User: The target is a DUF2922 domain-containing protein from Lactiplantibacillus.

Target sequence: MKTLDLSFKTSTNKVHHLKLHYANDNLSKDVVSKAMADLAATKLFVKDGENLVAEPLAAKYVETIETPIVTAPKA

Starting nanobody, numbered sequentially along the chain: EVQLVESGGGLVQAGESLRLSCAASGSIFIVLAAGWYRQPPGKQREGVAAILADGTTSYAESVKGRFAISKANAKNTVYLQMNSLRPEDTAVYYCKVHDIGSPYWGQGTQVTVSS

Computed backbone of the complex, before any changes:
């Protein structure tokens, strides 16, 4: 299963990652970019004086592949 | 087409509680965030509470400690628990959902708090 990882620069120059479970990878650049921009235009996502989604940085699909080498017997 | 339906509004006495629900009908894809806004009579719409997909919540100072936002992802529903209501909480309450495909607004539900 792939995750969609959206990263934003916060108002204190940190990076906030918003990770979403997502089953396919057919989202267009324009769709994702607009969604991130719409979110950044909202100023309600402020925690402790810090806007967590102040500026869109990147969007990527992330997939973790595990290849077992050894599996312990069941209890 | 996606529609957001707010429910749970109404007329209550000061000090009472209400729970607002915002349920999506139709195909919601990936929700990035959701929030509740309100428009008091004769005033501009203002933000009340928000929740990001990772569960991070944010509140307007005027409602901190009294209101709680939550979500039930399996039901595509966002909730606003409003406790210790005051007459100044009287407003039309709107939900907004930031779906990856498009943001959506609800049509609003009236909350009236009498003294």
């Amino acid at each position: 299963m792939k995750t969609l990882d959206l990263s934003f620069k916060t108002s204190t120059n940190k990076v906030h990652h918003l990770k979403l479970h997502y089953a396919n990878d057919n989202l267009s650049k324009d769709v994702v970019s607009k969604a991130m921009a719409d979110l950044a235009a909202t100023k309600l996502f402020v925690k402790d004086g810090e806007n967590l989604v102040a500026e869109p940085l990147a969007a990527k699909y992330v997939e973790t592949i595990e290849t077992p080498i050894v599996t312990a017997p069941k209890a | 087409e996606v529609q957001l339906v707010e429910s749970g509004g109404g007329l209550v006495q000061a000090g009472e509680s209400l729970r607002l629900s915002c349920a999506a009908s139709g195909s919601i894809f990936i929700v990035l965030a959701a929030g509740w806004y309100r428009q008091p009579p004769g005033k501009q719409r203002e933000g009340v509470a928000a929740i990001l997909a990772d569960g991070t919540t944010s509140y307007a100072e005027s409602v901190k400690g009294r209101f709680a936002i939550s979500k039930a992802n399996a039901k595509n529903t966002v909730y606003l628990q409003m406790n210790s209501l005051r007459p100044e909480d009287t407003a039309v309450y709107y939900c907004k959902v930031h779906d990856i495909g498009s943001p959506y607004w609800g049509q609003g539900t009236q909350v009236t708090v009498s003294s």

Model: All structures and binding effects here are inferred by computation, not observed.

User: What happens with I30R+A53D+I100S in the binder?

Model: The candidate ranks far lower, with no reliable binding pose. Originally, I30 in CDR1 rests against target L20 and Y22, A53 in CDR2 grazes target L18 and L20, and I100 in CDR3 meets target L27, V32 and A35. Charged and polar replacements probably suit this hydrophobic surface poorly.

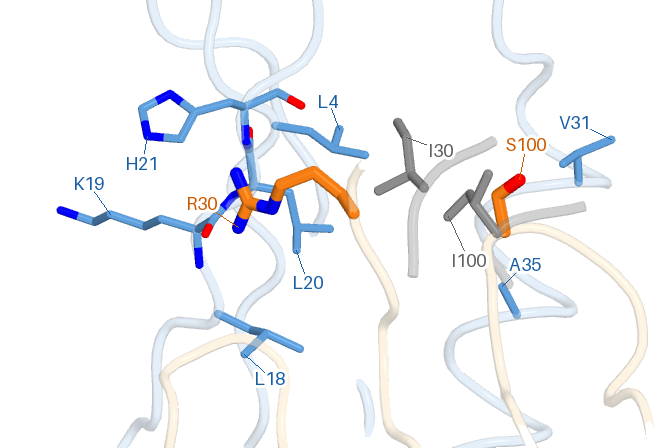
I30R and I100S overlaid on the earlier pose near target L20, V31 and A35, with old side chains gray, new ones orange and target residues blue. The close-ups each come from a single predicted structure, whose polar contacts are dashed; the text follows the consensus of the predictions, so the two can differ.

User: What about D54V+K96R?

Model: This is computed to be unfavorable. In CDR2, valine keeps contact with target L18 but cannot make aspartate's hydrogen bond to target H16, a plausible cost. In CDR3, position 96 loses its faint touch on target T42.

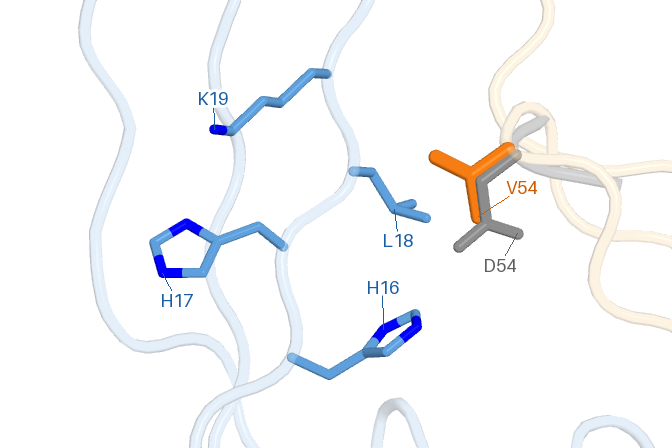
D54V beside target H16 and L18.

User: And I30F+L52A+H98S?

Model: These are predicted to be severely damaging, leaving the pose uncertain. Binder L52 normally lies against target L18, F45 and L52, and binder H98 against target L39. Shrinking both probably removes useful packing, though the bulkier F30 could also contribute.

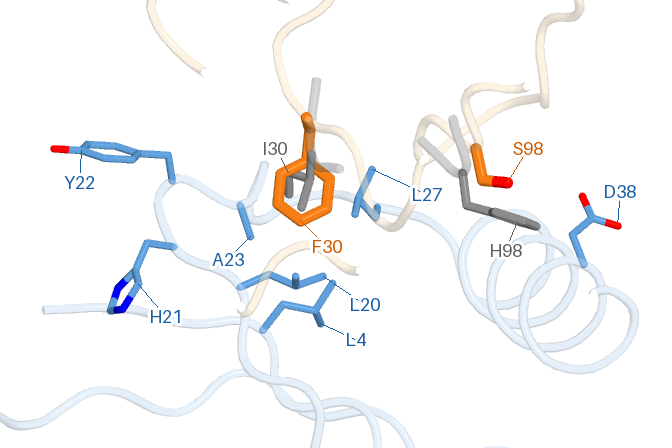
I30F and H98S with target L20, Y22 and D38.

User: How does I30L+A34V+S58T fare?

Model: It ranks higher and becomes the incumbent. L30 keeps target L20 and Y22, while V34 has no steady contact. In CDR2, T58 retains the hydrogen bond to the target's L44 backbone and its contact with F45, and trades the bond to V46 for packing there. Binder H98 also reaches target F45. Threonine's extra methyl may help, but no mutation is isolated.

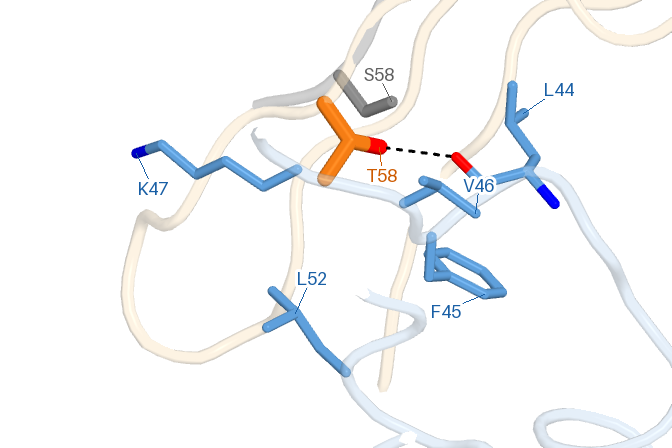
S58T beside target L44, F45 and V46.

User: What does F29L+T58D+H98S do?

Model: Binding is predicted to be much weaker. In CDR1, position 29 gives up target L27. D58 loses the bond to the target's L44 backbone, probably because a carboxylate cannot donate hydrogen as a hydroxyl does. S98 only brushes target L39, where histidine covers L39, T42 and F45.

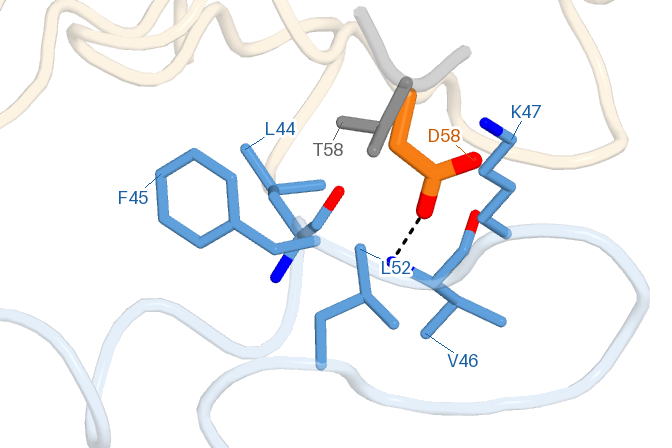
T58D near target L44, F45 and V46.

User: Consider V31T+D99Y+I100T.

Model: The candidate ranks lower. Binder positions 31 and 99 remain marginal contacts. T100 shifts from target V32 and A35 to L27, while binder F29 loses target L27 and binder L30 loses target L20. A polar group at 100 may unsettle this nonpolar patch.

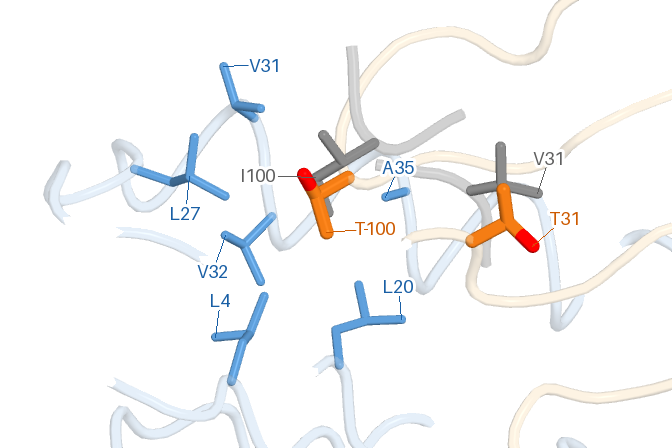
I100T and V31T near target L20, L27, V32 and A35.

User: What about L32P+A33L+I100S?

Model: This is computed to be strongly unfavorable, and no dependable pose emerges. Binder L32 normally nestles among target L6, L20, A35 and L39, with binder A33 against target F45. Proline may distort CDR1, leucine may crowd F45, and serine removes hydrophobic bulk at 100.

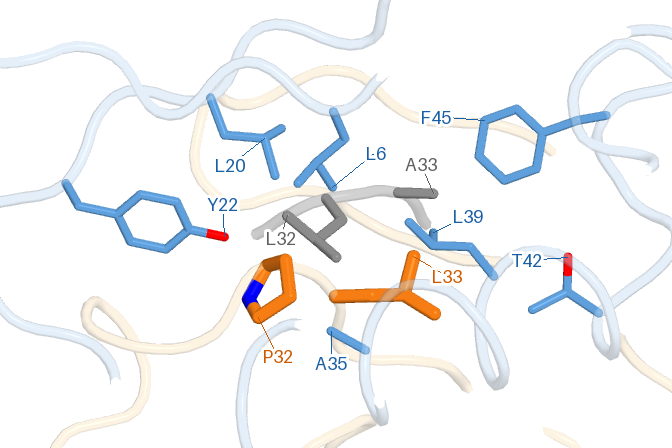
L32P and A33L near target L6, L20, L39 and F45.

User: And F29H+V31I+T56I?

Model: They are predicted to be tolerated, with little change, and the incumbent stays. H29 lets go of target L27, and I31 still just skims target L20. In CDR2, I56 presses on target H16 and L52, which threonine only grazes. Gains and losses may cancel.

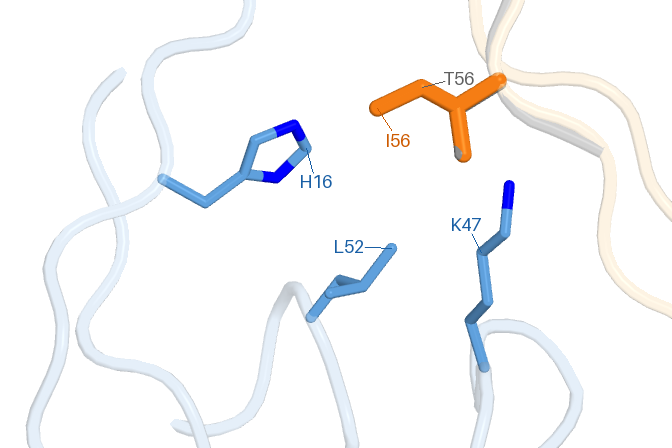
T56I near target H16, K47 and L52.

User: How does L30F+T56E+H98S compare?

Model: It is predicted to bind more weakly. E56 gains a salt bridge with target K47, but F30 exchanges target L20 for H21, and S98 has no steady partner. Binder I100 also moves from target V32 and A35 to L4 and L20. The new charge pair apparently cannot offset the disturbed packing.

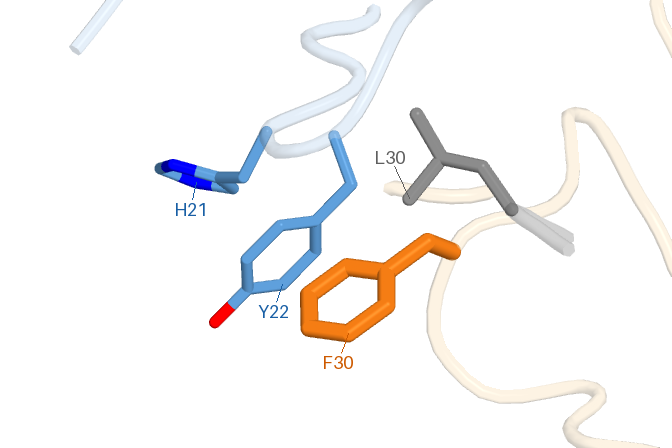
L30F near target H21 and Y22, with the old binder overlaid on the new pose.

User: What follows from F29S+L52F+T58S?

Model: The combination ranks lower. S29 loses target L27. F52 keeps target F45 and adds L52 and V53, and S58 regains the bond to the target's V46 backbone while losing packing there. Binder D54 no longer bonds to target H16, perhaps because the larger ring shifts CDR2.

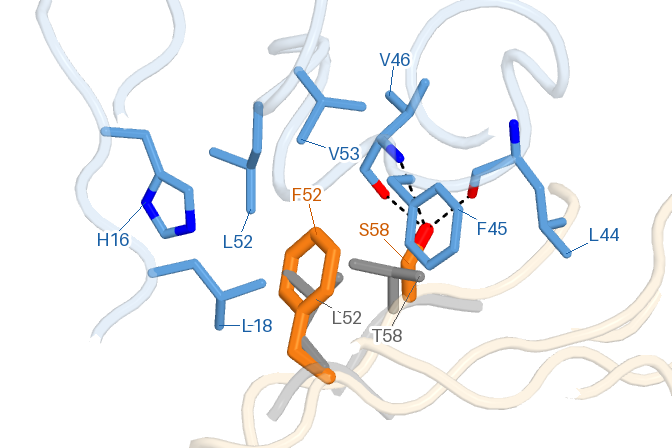
T58S and L52F near target H16, F45, V46 and V53.

User: What about H98F+G101L?

Model: This pair is predicted to be advantageous and is carried into the incumbent. F98 meets target L39, T42 and F45 just as histidine does, but a nonpolar ring probably suits that mostly hydrophobic patch better. Nearby in CDR3, L101 lightly touches target L27 and V31 and may share the credit.

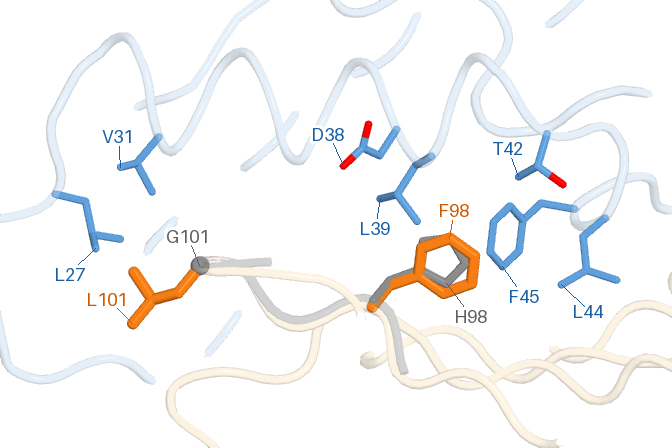
H98F and G101L near target L27, V31, L39, T42 and F45.

User: And L52F+T58S+F98H?

Model: The result is computed to be unfavorable. H98 keeps only target L39, and S58 loses contact with target K47. F52 again adds target L52 and V53, and again the bond from binder D54 to target H16 disappears. So does a salt bridge between the binder's framework K64 and target D48.

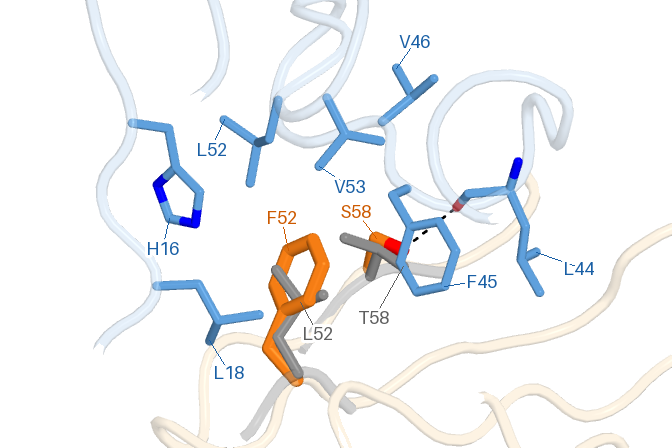
T58S and L52F alongside target H16, L18, F45 and V53.

User: How about F29W+A33S+L52K?

Model: The candidate ranks far lower and has no trustworthy pose. K52 puts a charge where leucine meets target L18 and F45, and S33 adds a hydroxyl beside that same F45. Both are plausible penalties, as is extra bulk at 29 near target Y22 and L27.

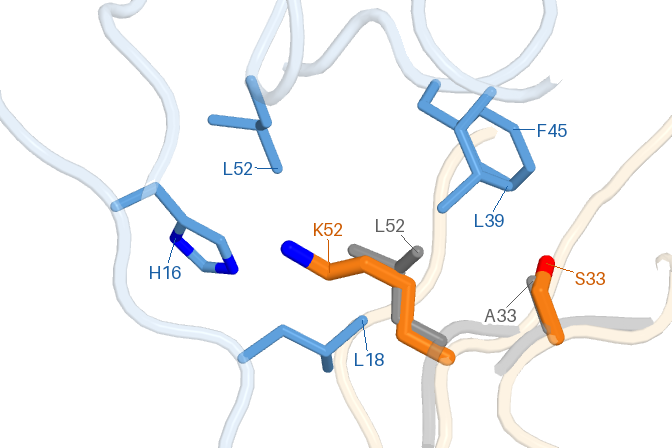
L52K and A33S overlaid on the earlier pose near target L18 and F45.

User: What does F29I+G35V+I100V do?

Model: It ranks about level, so the incumbent is unchanged. I29 keeps target Y22 but loses L27, which V100 picks up in place of target V32 and A35. In CDR1, V35 gains target F45, while the K64 salt bridge to target D48 is lost. This hydrophobic surface seems to accept some reshuffling of nonpolar side chains.

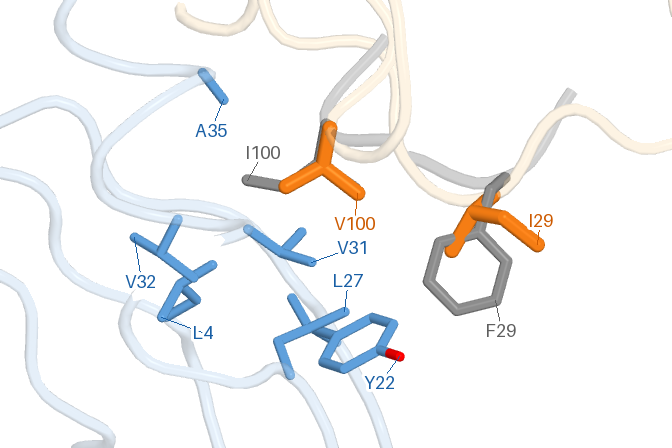
I100V and F29I near target Y22, L27, V32 and A35.

User: What about I28L+T56I+S102G?

Model: The candidate is predicted to bind more tightly and takes over as incumbent. I56 sits against target H16, which threonine only brushes. Positions 28 and 102 make no steady contact before or after. Since T56I also appears in an earlier candidate that ranks level, the contacts do not fully explain the gain.

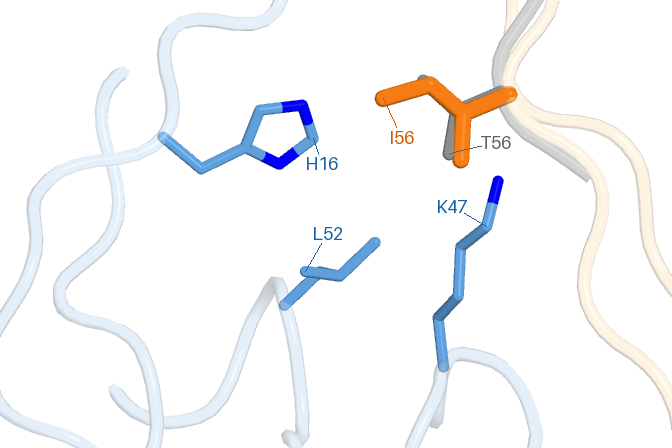
T56I beside target H16, K47 and L52.

User: And A53F+P103T?

Model: These are predicted to be damaging. F53 keeps target L20 and adds K19, while T103 in CDR3 makes fuller contact with target D38 than proline does. Those added contacts leave the decline unexplained.

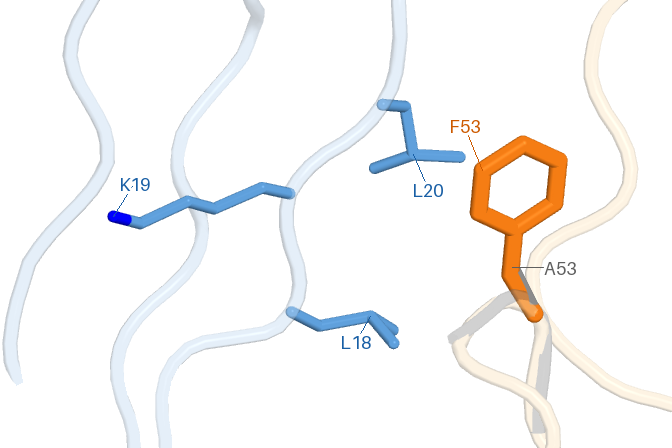
A53F near target L18, K19 and L20.

User: How does V31W+L32R+F98K fare?

Model: It ranks much lower, with no credible pose. W31 enlarges a marginal contact. R32 replaces a leucine set among target L6, L20 and L39, and K98 replaces a ring spanning target D38, L39, T42, L44 and F45. Burying charges at these largely nonpolar sites is probably costly.

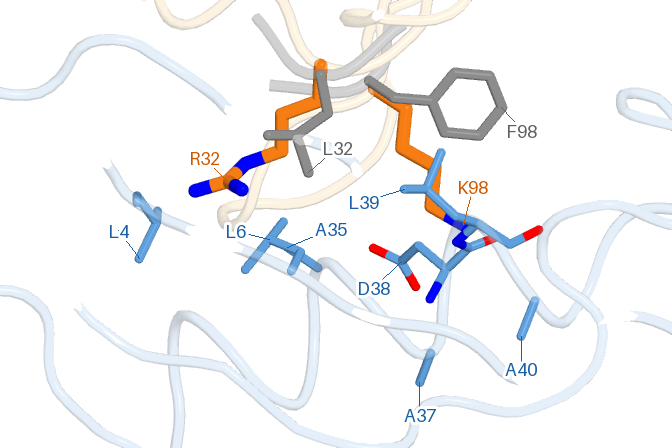
L32R and F98K overlaid on the earlier pose near target L6, D38 and L39.

User: Which design is best overall, and what does this target want?

Model: The best carries I28L+I30L+A34V+T56I+S58T+H98F+G101L+S102G. It ranks far higher than the start, and its interface is predicted with confidence.

Final sequence: EVQLVESGGGLVQAGESLRLSCAASGSLFLVLAVGWYRQPPGKQREGVAAILADGITTYAESVKGRFAISKANAKNTVYLQMNSLRPEDTAVYYCKVFDILGPYWGQGTQVTVSS

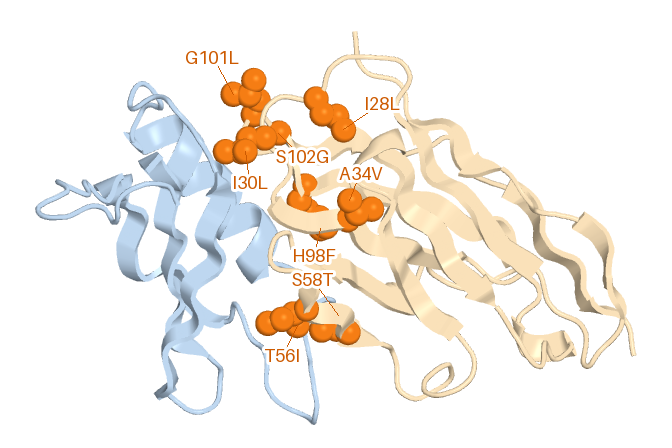
The whole final complex, with the target pale blue, the binder pale orange and side chains that differ from the start as orange spheres.

The predictions favor broad hydrophobic coverage, although mutations come in groups and individual roles are inferred. Binder L30 and L32 cover target L20 and its neighbors, L52 lies against target L18 and F45, F98 spans target L39, L44 and F45, and I100 meets target V32 and A35. Small alanines at binder 33 and 50 fit against target F45. Position 29 is more flexible, with histidine and isoleucine appearing in tolerated candidates, and isoleucine at 56 fits beside target H16.

The favored polar contacts are binder D54 with target H16, the T58 hydroxyl with the target's L44 backbone, and, from the framework, Y37 with target T42 and K64 with target D48.

The predictions argue against charges at binder 30, 32, 52, 58 or 98, small polar residues at 98 or 100, proline at 32, and phenylalanine at 30, 52 or 53. Extra contacts alone do not make a candidate rank higher.